# Mutating an antibody Fv against Echinococcus granulosus fatty acid-binding protein homolog 1

The target is fatty acid-binding protein homolog 1 from Echinococcus granulosus: MEAFLGTWKMEKSEGFDKIMERLGVDFVTRKMGNLVKPNLIVTDLGGGKYKMRSESTFKTTECSFKLGEKFKEVTPDSREVASLITVENGVMKHEQDDKTKVTYIERVVEGNELKATVKVDEVVCVRTYSKVA

The starting Fv, numbered sequentially along each chain: VH: EVQLVESGGGLVQPGRSLRLSCTASGFTFSSFVMDWVRQAPGKGLEWVAEILTKLFGHHTEYAESVKGRFTISRDDSKSIVYLQMNSLRTEDTALYYCTRLSVKFGFRGSYSYFDVWGKGTTVTVSS VL: DIQMTQSPSSVSASVGDRVTITCRASQSVLGYVNWYQQKPGKAPKLLIYKTSNLESGVPSRFSGSGSGTDFTLTISSLQPEDFASYFCQQTGYSPYTFGGGTKVEME

The predicted pose of the binder on its target:
């Protein structure tokens, strides 16, 4: 988890429209989602607890969790999902189950770059972040 | 009272230009996506154009039939949405409605619909 | 463009009748189908959003259902003020498209 802590500015997002479409998001909301580049903020809350916050001028979402323990999360498109986050061999694995589809997110940090790979079924989105200061 | 009032319609010859205006009142105009929808005489409804809020850079979308000829814009300080119509054709003849697109974020995600409509302004393009 | 095929194009009915209008999309619209009522010389009015949700102030005799490509609007007991045209609309994809309409008229 230490490598993931901090504030990450989104630099690039490829394939997000198709992910939103696969998740059943309507056109205007997909258009809005393609136009924003939320920051990702990961915070150590102490006691093995962490907070992950997605922050933009449009919408801010956050969740708190312990590794390996399921928790409830609300996505930016307002779905309630059952989530699980683990870290294995430097890879943060994040699952979001909305009871219809499961979204798999893998985050890897290399230097000042965070790469998030988002998968739903065969559909893939890659998001790239840079560490703020 | 939530209200949309269109103006600027009229009779014009093909190839000419016309600018429609829609004045909004009774709600926070700058917070809503705005659209134009038209209805040819005795015909169904056809979506024309959409403009997002300032948070999304006033991004626009157009029906293919009007792309390159029509421009939607907005003035949030005056609560007005515009439709600039250039190179008008006889098939553009219709009653033009200004509409408010409501985007709701519900328990199972988001959805959108046209919840407020004006009375429309008539555009007649006659050769 | 996603075509929204409405049927019937018209129906003659009496007060108290159950009226069912169908709308078929040429492909899946992710369940994003809205229904509007339009009276002669008036602007459309929203009745139902996202398949089955009733807009505020709309009488409970109106209901919507459907999935995939097939959607319906039902008026359980027709009232005198319900003689009008009805349109479905999809908002899942650009361009938004409307059905051709169904005119409900007095028998």
């Amino acid at each position: 988890m230490e490598a993931f802590l901090g504030t990450w500015k989104m630099e690039k997002s490829e394939g997000f429209d198709k992910i939103m479409e696969r998740l059943g998001v309507d056109f205007v909301t997909r258009k809005m989602g393609n136009l924003v580049k939320p920051n990702l903020i990961v915070t150590d809350l102490g006691g093995g607890k962490y907070k992950m916050r997605s922050e933009s001028t449009f919408k801010t979402t956050e969740c708190s969790f312990k590794l390996g323990e399921k928790f409830k999360e609300v996505t930016p498109d307002s779905r309630e999902v059952a989530s699980l986050i683990t870290v294995e061999n430097g890879v943060m694995k994040h699952e979001q189950d909305d009871k219809t589809k499961v979204t798999y997110i893998e985050r890897v940090v290399e230097g000042n770059e965070l790469k998030a790979t988002v998968k739903v079924d065969e559909v893939v989105c890659v998001r790239t972040y840079s560490k703020v200061a | 009272e939530v209200q949309l009032v269109e103006s600027g319609g009229g009779l014009v010859q093909p190839g000419r230009s016309l600018r429609l205006s829609c004045t909004a009142s009774g709600f926070t105009f700058s917070s809503f996506v705005m659209d134009w929808v038209r209805q040819a005489p005795g015909k169904g409804l056809e979506w024309v154009a959409e403009i997002l809020t300032k948070l999304f850079g006033h991004h626009t979308e157009y029906a293919e039939s009007v792309k390159g000829r029509f421009t939607i814009s907005r003035d949030d300080s005056k609560s007005i949405v515009y439709l600039q119509m250039n190179s008008l054709r006889t098939e553009d003849t219709a009653l033009y409605y200004c509409t408010r697109l409501s985007v709701k974020f519900g328990f199972r995600g988001s959805y959108s619909y046209f919840d407020v409509w004006g009375k429309g302004t008539t555009v007649t393009v006659s050769s | 463009d996603i075509q929204m095929t409405q049927s019937p194009s018209s129906v003659s009915a009496s007060v108290g009748d159950r009226v069912t209008i169908t709308c078929r999309a040429s492909q899946s619209v992710l369940g994003y189908v809205n229904w509007y009522q339009q009276k002669p010389g008036k602007a459309p009015k929203l009745l139902i959003y996202k398949t089955s949700n009733l807009e505020s102030g709309v009488p409970s005799r109106f209901s919507g259902s459907g999935s995939g490509t097939d959607f319906t609007l039902t008026i359980s007991s027709l009232q005198p003020e319900d003689f009008a045209s009805y349109f479905c609309q999809q908002t899942g994809y650009s361009p938004y498209t409307f059905g051709g309409g169904t005119k409900v008229e007095m028998e």

All structures and effects on binding are a computational model's best guesses, not measurements.

## 1. Light-chain Ser94 to Met

Mutating light-chain Ser94 to Met weakens predicted binding. Both side chains rest against target Phe27, so the longer methionine finds no new partner, while heavy-chain Phe56 loses contact with target Leu35. That indirect loss may matter, but the cause is unclear. Ser94 stays.

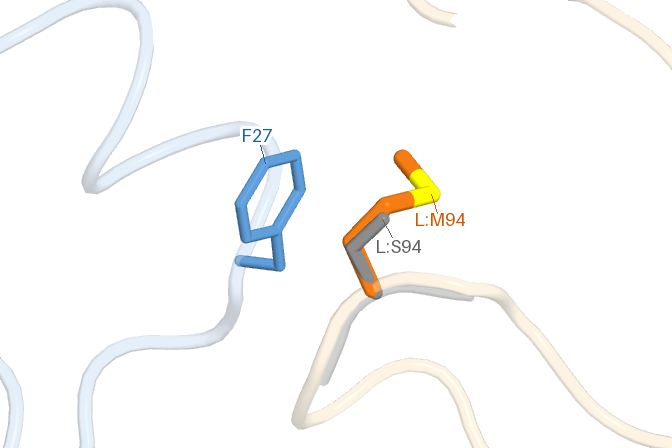
Light-chain Ser94 to Met beside target Phe27, with the old side chain gray, the new one orange and the target blue. Each close-up shows one of several predicted models, with close polar atoms joined by dashes; the text goes by what most predictions agree on, which may be fewer bonds.

## 2. Heavy-chain Phe32 to Tyr, light-chain Gly92 to Tyr

With tyrosines replacing heavy-chain Phe32 and light-chain Gly92, the mutant scores about level with the parent sequence and is set aside. Heavy-chain position 32 has no lasting target contact either way.

Light-chain Tyr92 keeps glycine's backbone hydrogen bonds to target Phe27 and Arg30, lies against Glu21, Gly24, Val25 and Asp26, and hydrogen-bonds to the Glu21 backbone. Losses elsewhere may offset these gains, including the backbone hydrogen bond from heavy-chain Ser112 to target Asp26.

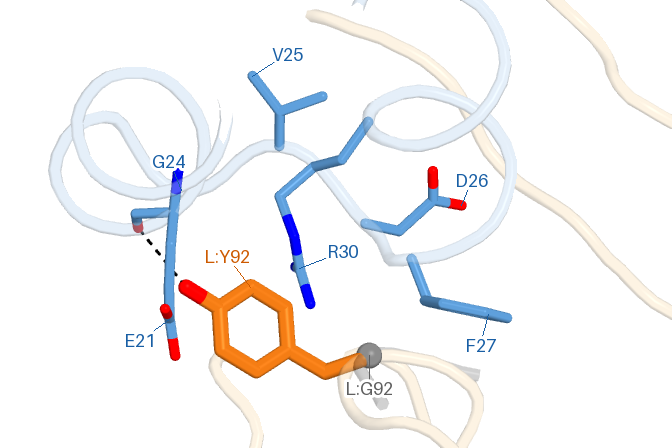
Light-chain Gly92 to Tyr, with target Glu21, Gly24 through Phe27, and Arg30.

## 3. Light-chain Tyr93 to Phe

Changing light-chain Tyr93 to Phe leaves predicted binding much the same. Removing the hydroxyl costs a hydrogen bond to target Glu21, though the ring still touches that residue. The bond appears dispensable, perhaps because water can replace it. Tyr93 remains.

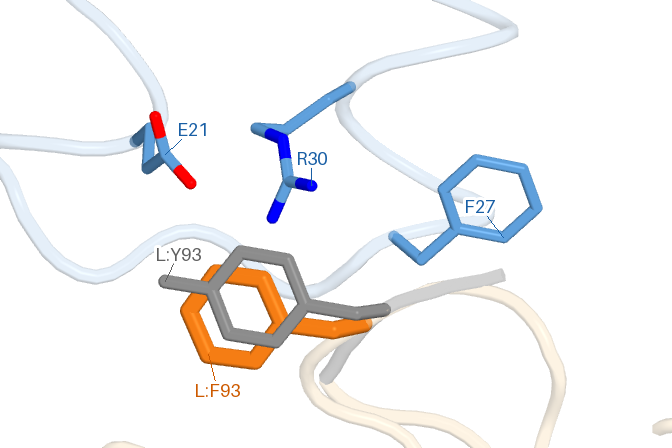
Light-chain Tyr93 to Phe, near target Glu21, Phe27 and Arg30.

## 4. Light-chain Gly92 to Phe

The light-chain Gly92 to Phe mutant outperforms the parent sequence in silico and takes its place. The backbone hydrogen bonds to target Phe27 and Arg30 survive, and the new ring covers Glu21, Gly24, Val25 and Asp26.

Burying this surface plausibly outweighs the hydrogen bonds lost from light-chain Tyr32 to target Asp26 and from light-chain Tyr93 to target Glu21. Yet tyrosine covers the same patch in mutant 2 without benefit, so its hydroxyl or its companion mutation may carry a cost.

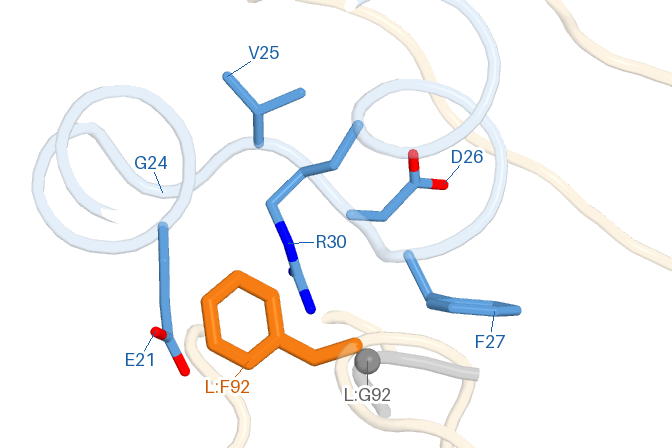
Light-chain Gly92 to Phe, with target Glu21, Gly24 through Phe27, and Arg30.

## 5. Light-chain Phe92 to Gly and Ser94 to Gly

Reverting light-chain Phe92 to Gly while changing Ser94 to Gly makes little difference in silico. The ring's contacts vanish, and position 94 now only grazes target Phe27. Light-chain Tyr32 regains its contact with target Val25 and its hydrogen bond to the Asp26 backbone, which may compensate. Phe92 and Ser94 stay, though the ring's advantage may depend on its surroundings.

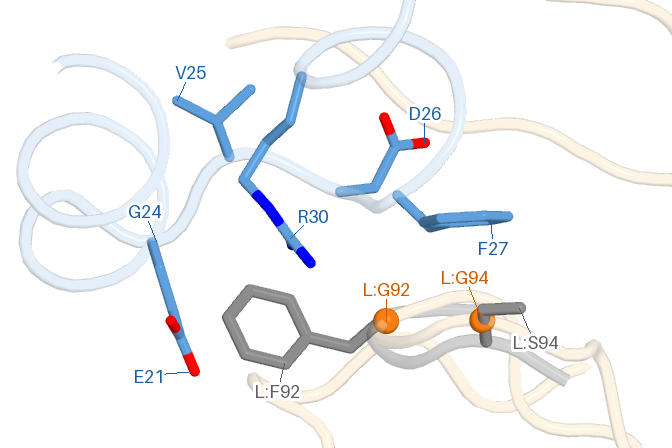
Light-chain Phe92 to Gly and Ser94 to Gly, with target Glu21, Gly24 through Phe27, and Arg30.

## 6. Heavy-chain Phe56 to Ile, light-chain Tyr96 to Val

Combining heavy-chain Phe56 to Ile with light-chain Tyr96 to Val gives a poorer predicted binder. Phe56 spans a hydrophobic patch of target Met32, Leu35, Val36 and Phe58, whereas isoleucine reaches only Leu35. Val96 scarcely reaches target Phe27, against which the tyrosine rests.

The smaller side chains probably leave nonpolar surface uncovered, although neither can be blamed individually. Both aromatics are retained.

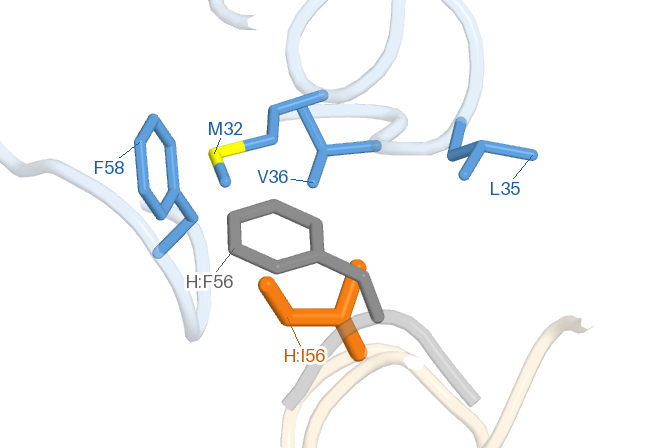
Heavy-chain Phe56 to Ile, with target Met32, Leu35, Val36 and Phe58.

## 7. Heavy-chain Gly109 to Lys, light-chain Ser94 to Val

Heavy-chain Gly109 to Lys plus light-chain Ser94 to Val scores about the same as the parent sequence. Lysine could in principle pair with target Asp77, but it only brushes that residue and forms no salt bridge. Valine meets target Phe27 as serine does. Neither is adopted.

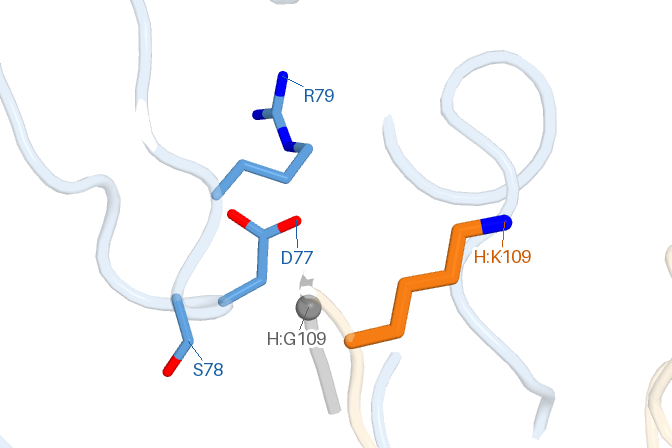
Heavy-chain Gly109 to Lys, near target Asp77, Ser78 and Arg79.

## 8. Heavy-chain Gly106 to Asp, light-chain Tyr32 to His

When heavy-chain Gly106 becomes Asp and light-chain Tyr32 becomes His, predicted binding is stronger, and both are carried forward. Asp106 merely skirts target Asp77, Ser78 and Arg79. The smaller His32 preserves the hydrogen bond to the target Gly24 backbone and the contact with Asp26, but gives up packing against Gly24.

The new contacts arise elsewhere: heavy-chain Phe105 reaches target Lys59 and Asp77, and heavy-chain Ser110 hydrogen-bonds to target Asp26. Replacing a flexible glycine may settle the heavy-chain CDR3 loop, but neither mutation is tested alone.

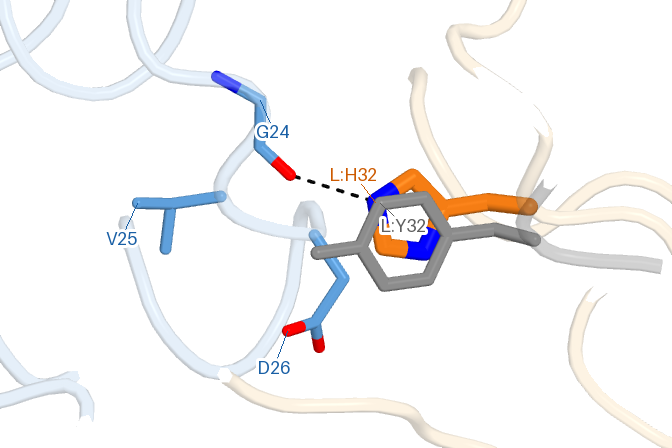
Light-chain Tyr32 to His, with target Gly24, Val25 and Asp26.

## 9. Heavy-chain Phe56 to Trp

Enlarging heavy-chain Phe56 to Trp yields a comparable predicted binder. The indole covers the same target residues, Met32, Leu35, Val36 and Phe58, suggesting that a phenyl ring already suffices for this patch. Phe56 stays.

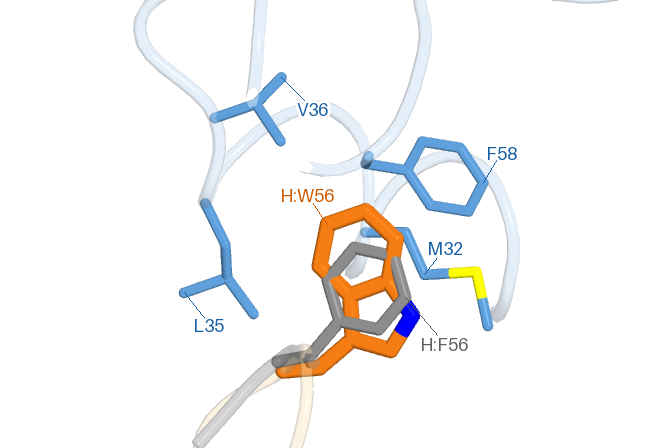
Heavy-chain Phe56 to Trp, with target Met32, Leu35, Val36 and Phe58.

## 10. Light-chain Tyr93 to Ile

Light-chain Tyr93 to Ile is roughly neutral in silico and is not kept. In this parent sequence, tyrosine only skims target Glu21, Phe27 and Arg30, while isoleucine settles against Glu21. Together with mutant 3, this suggests that neither hydroxyl nor ring is essential here.

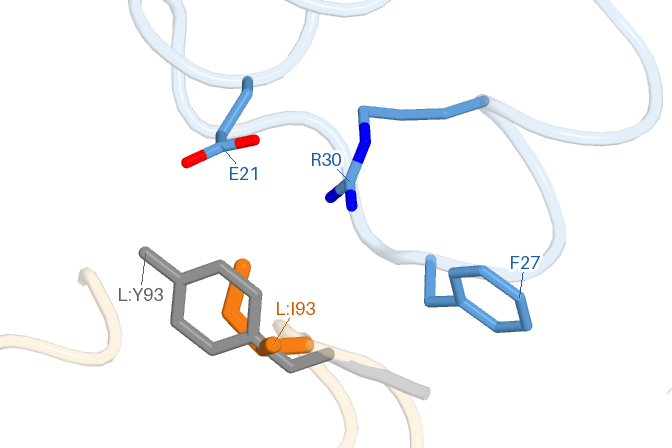
Light-chain Tyr93 to Ile, near target Glu21, Phe27 and Arg30.

## 11. Heavy-chain Ser110 to Phe

The heavy-chain Ser110 to Phe mutant underperforms in silico. Serine hydrogen-bonds to target Asp26 and Thr29. Phenylalanine touches more of the target, including Val25, Thr29, Phe58, Pro76 and Asp77, but its side chain can make neither bond. Heavy-chain His59 and Glu61 also lose packing against target Lys31. A well-placed hydroxyl seems worth more here than hydrophobic bulk, and Ser110 remains.

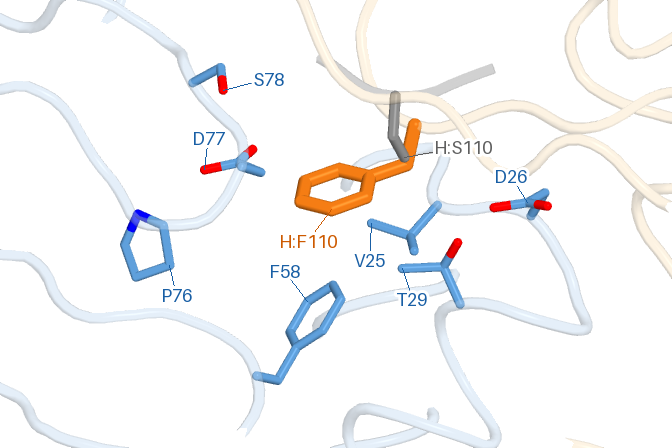
Heavy-chain Ser110 to Phe, among target Val25, Asp26, Thr29, Phe58 and Pro76 through Ser78.

## 12. Light-chain Leu30 to Val and Thr91 to Val

With valines replacing light-chain Leu30 and Thr91, the mutant scores slightly above the parent sequence, and both are adopted. Position 30 still touches target Gly24, and position 91 keeps its backbone-to-backbone hydrogen bond with target Phe27. Heavy-chain Leu55 picks up target Phe58 while heavy-chain Phe105 loses target Lys59. These contacts do not clearly explain the small gain.

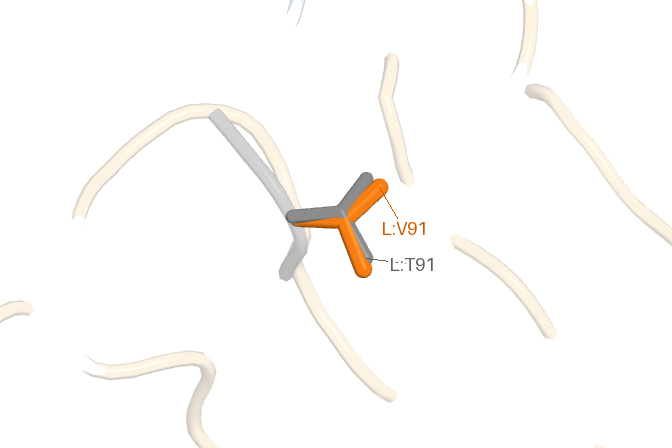
Light-chain Thr91 to Val, with no target residue near enough to draw.

## 13. Light-chain Val30 to Leu and Ser94 to Gly

Returning light-chain Val30 to Leu alongside Ser94 to Gly leaves predicted binding about unchanged. Their respective contacts with target Gly24 and Phe27 become marginal. Target Lys31 switches its salt bridge from heavy-chain Glu61 to heavy-chain Glu50, so its charge stays paired. The parent sequence stands.

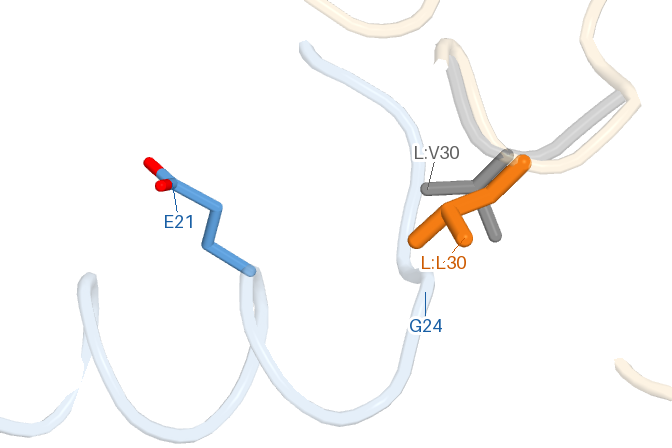
Light-chain Val30 to Leu, near target Glu21 and Gly24.

## 14. Light-chain Ser94 to Gly

On its own, light-chain Ser94 to Gly performs much like the parent sequence in silico. Glycine gives up most of the contact with target Phe27, implying that serine contributes little there. Without a gain, Ser94 stays.

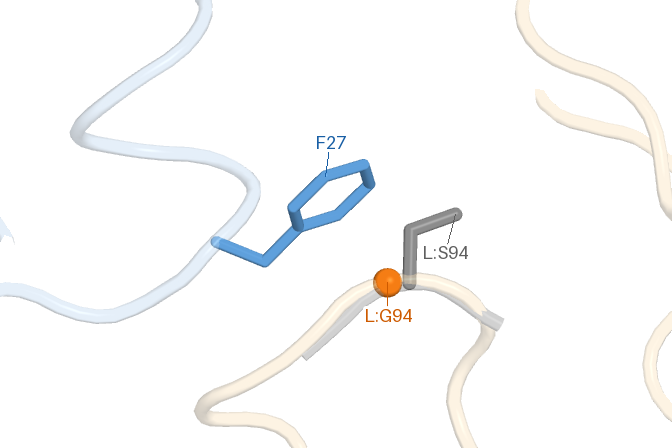
Light-chain Ser94 to Gly, beside target Phe27.

## 15. Heavy-chain Arg108 to His, light-chain Val91 to Thr

Pairing heavy-chain Arg108 to His with light-chain Val91 to Thr produces a similar predicted binder, and neither is kept. Arginine and histidine both sit at the fringe of target Ser78 and Arg79. Position 91 bonds to target Phe27 through its backbone, which probably explains why similarly shaped valine and threonine both serve.

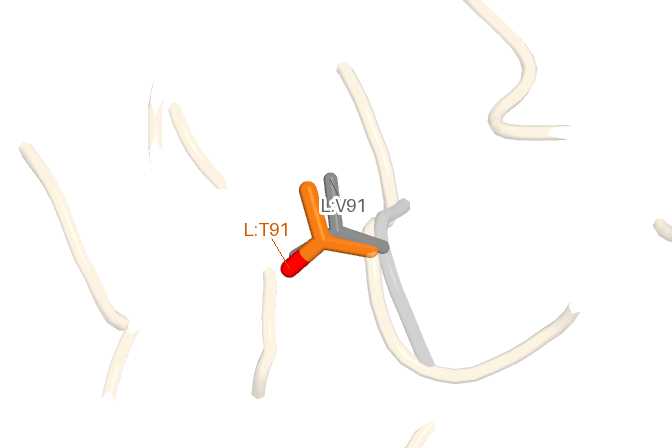
Light-chain Val91 to Thr, with no target residue close enough to show.

## 16. Light-chain Ser94 to Trp and Tyr96 to Phe

Light-chain Ser94 to Trp with Tyr96 to Phe scores about even with the parent sequence and is not adopted. Both rings meet target Phe27, and Phe96 also reaches Val28. Meanwhile, heavy-chain Val33 loses target Val28 and heavy-chain Leu55 loses target Thr57 and Phe58, possibly cancelling any benefit. Since tryptophan is tolerated, size alone is unlikely to explain methionine's result in mutant 1.

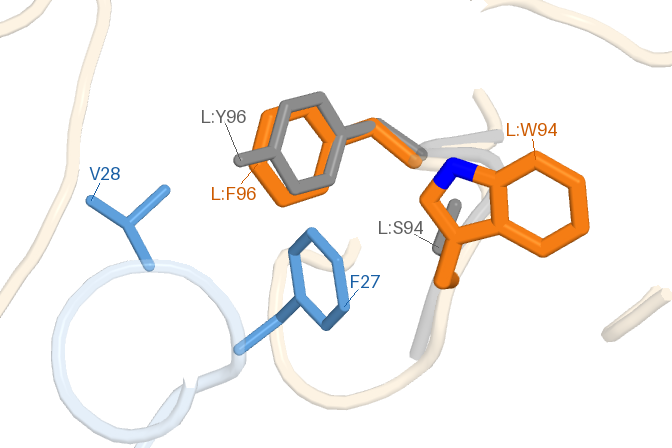
Light-chain Ser94 to Trp and Tyr96 to Phe, with target Phe27 and Val28.

## What the target wants from a binder

The best design overall is mutant 12: VH: EVQLVESGGGLVQPGRSLRLSCTASGFTFSSFVMDWVRQAPGKGLEWVAEILTKLFGHHTEYAESVKGRFTISRDDSKSIVYLQMNSLRTEDTALYYCTRLSVKFDFRGSYSYFDVWGKGTTVTVSS VL: DIQMTQSPSSVSASVGDRVTITCRASQSVVGHVNWYQQKPGKAPKLLIYKTSNLESGVPSRFSGSGSGTDFTLTISSLQPEDFASYFCQQVFYSPYTFGGGTKVEME

It carries heavy-chain Gly106 to Asp and light-chain Leu30 to Val, Tyr32 to His, Thr91 to Val and Gly92 to Phe. Its predicted binding is far stronger than that of the starting Fv, and its interface is modelled with confidence.

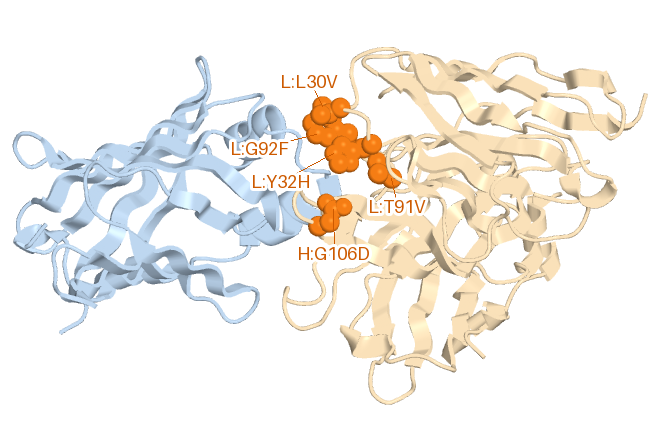
The final complex, with the target pale blue, the Fv pale orange and the mutated side chains as orange spheres.

In the light chain, the predictions favor phenylalanine at 92 over target Glu21, Gly24 and Val25, although its benefit varies with context. The backbones of 91 and 92 hold target Phe27, with an aromatic at 96 alongside. Histidine at 32, bonded to the target Gly24 backbone, is favored together with heavy-chain Asp106, and valines at light-chain 30 and 91 jointly add a little.

In the heavy chain, they favor an aromatic at 56 across target Met32, Leu35, Val36 and Phe58, and a small hydrogen-bonding side chain at 110 for target Asp26 and Thr29. The best design also retains the salt bridge from heavy-chain Glu61 to target Lys31.

The predictions argue against phenylalanine at heavy-chain 110, methionine at light-chain 94, and shrinking heavy-chain 56 and light-chain 96 together to aliphatic residues. The other substitutions tried at light-chain 93 and 94 are tolerated but bring no predicted gain.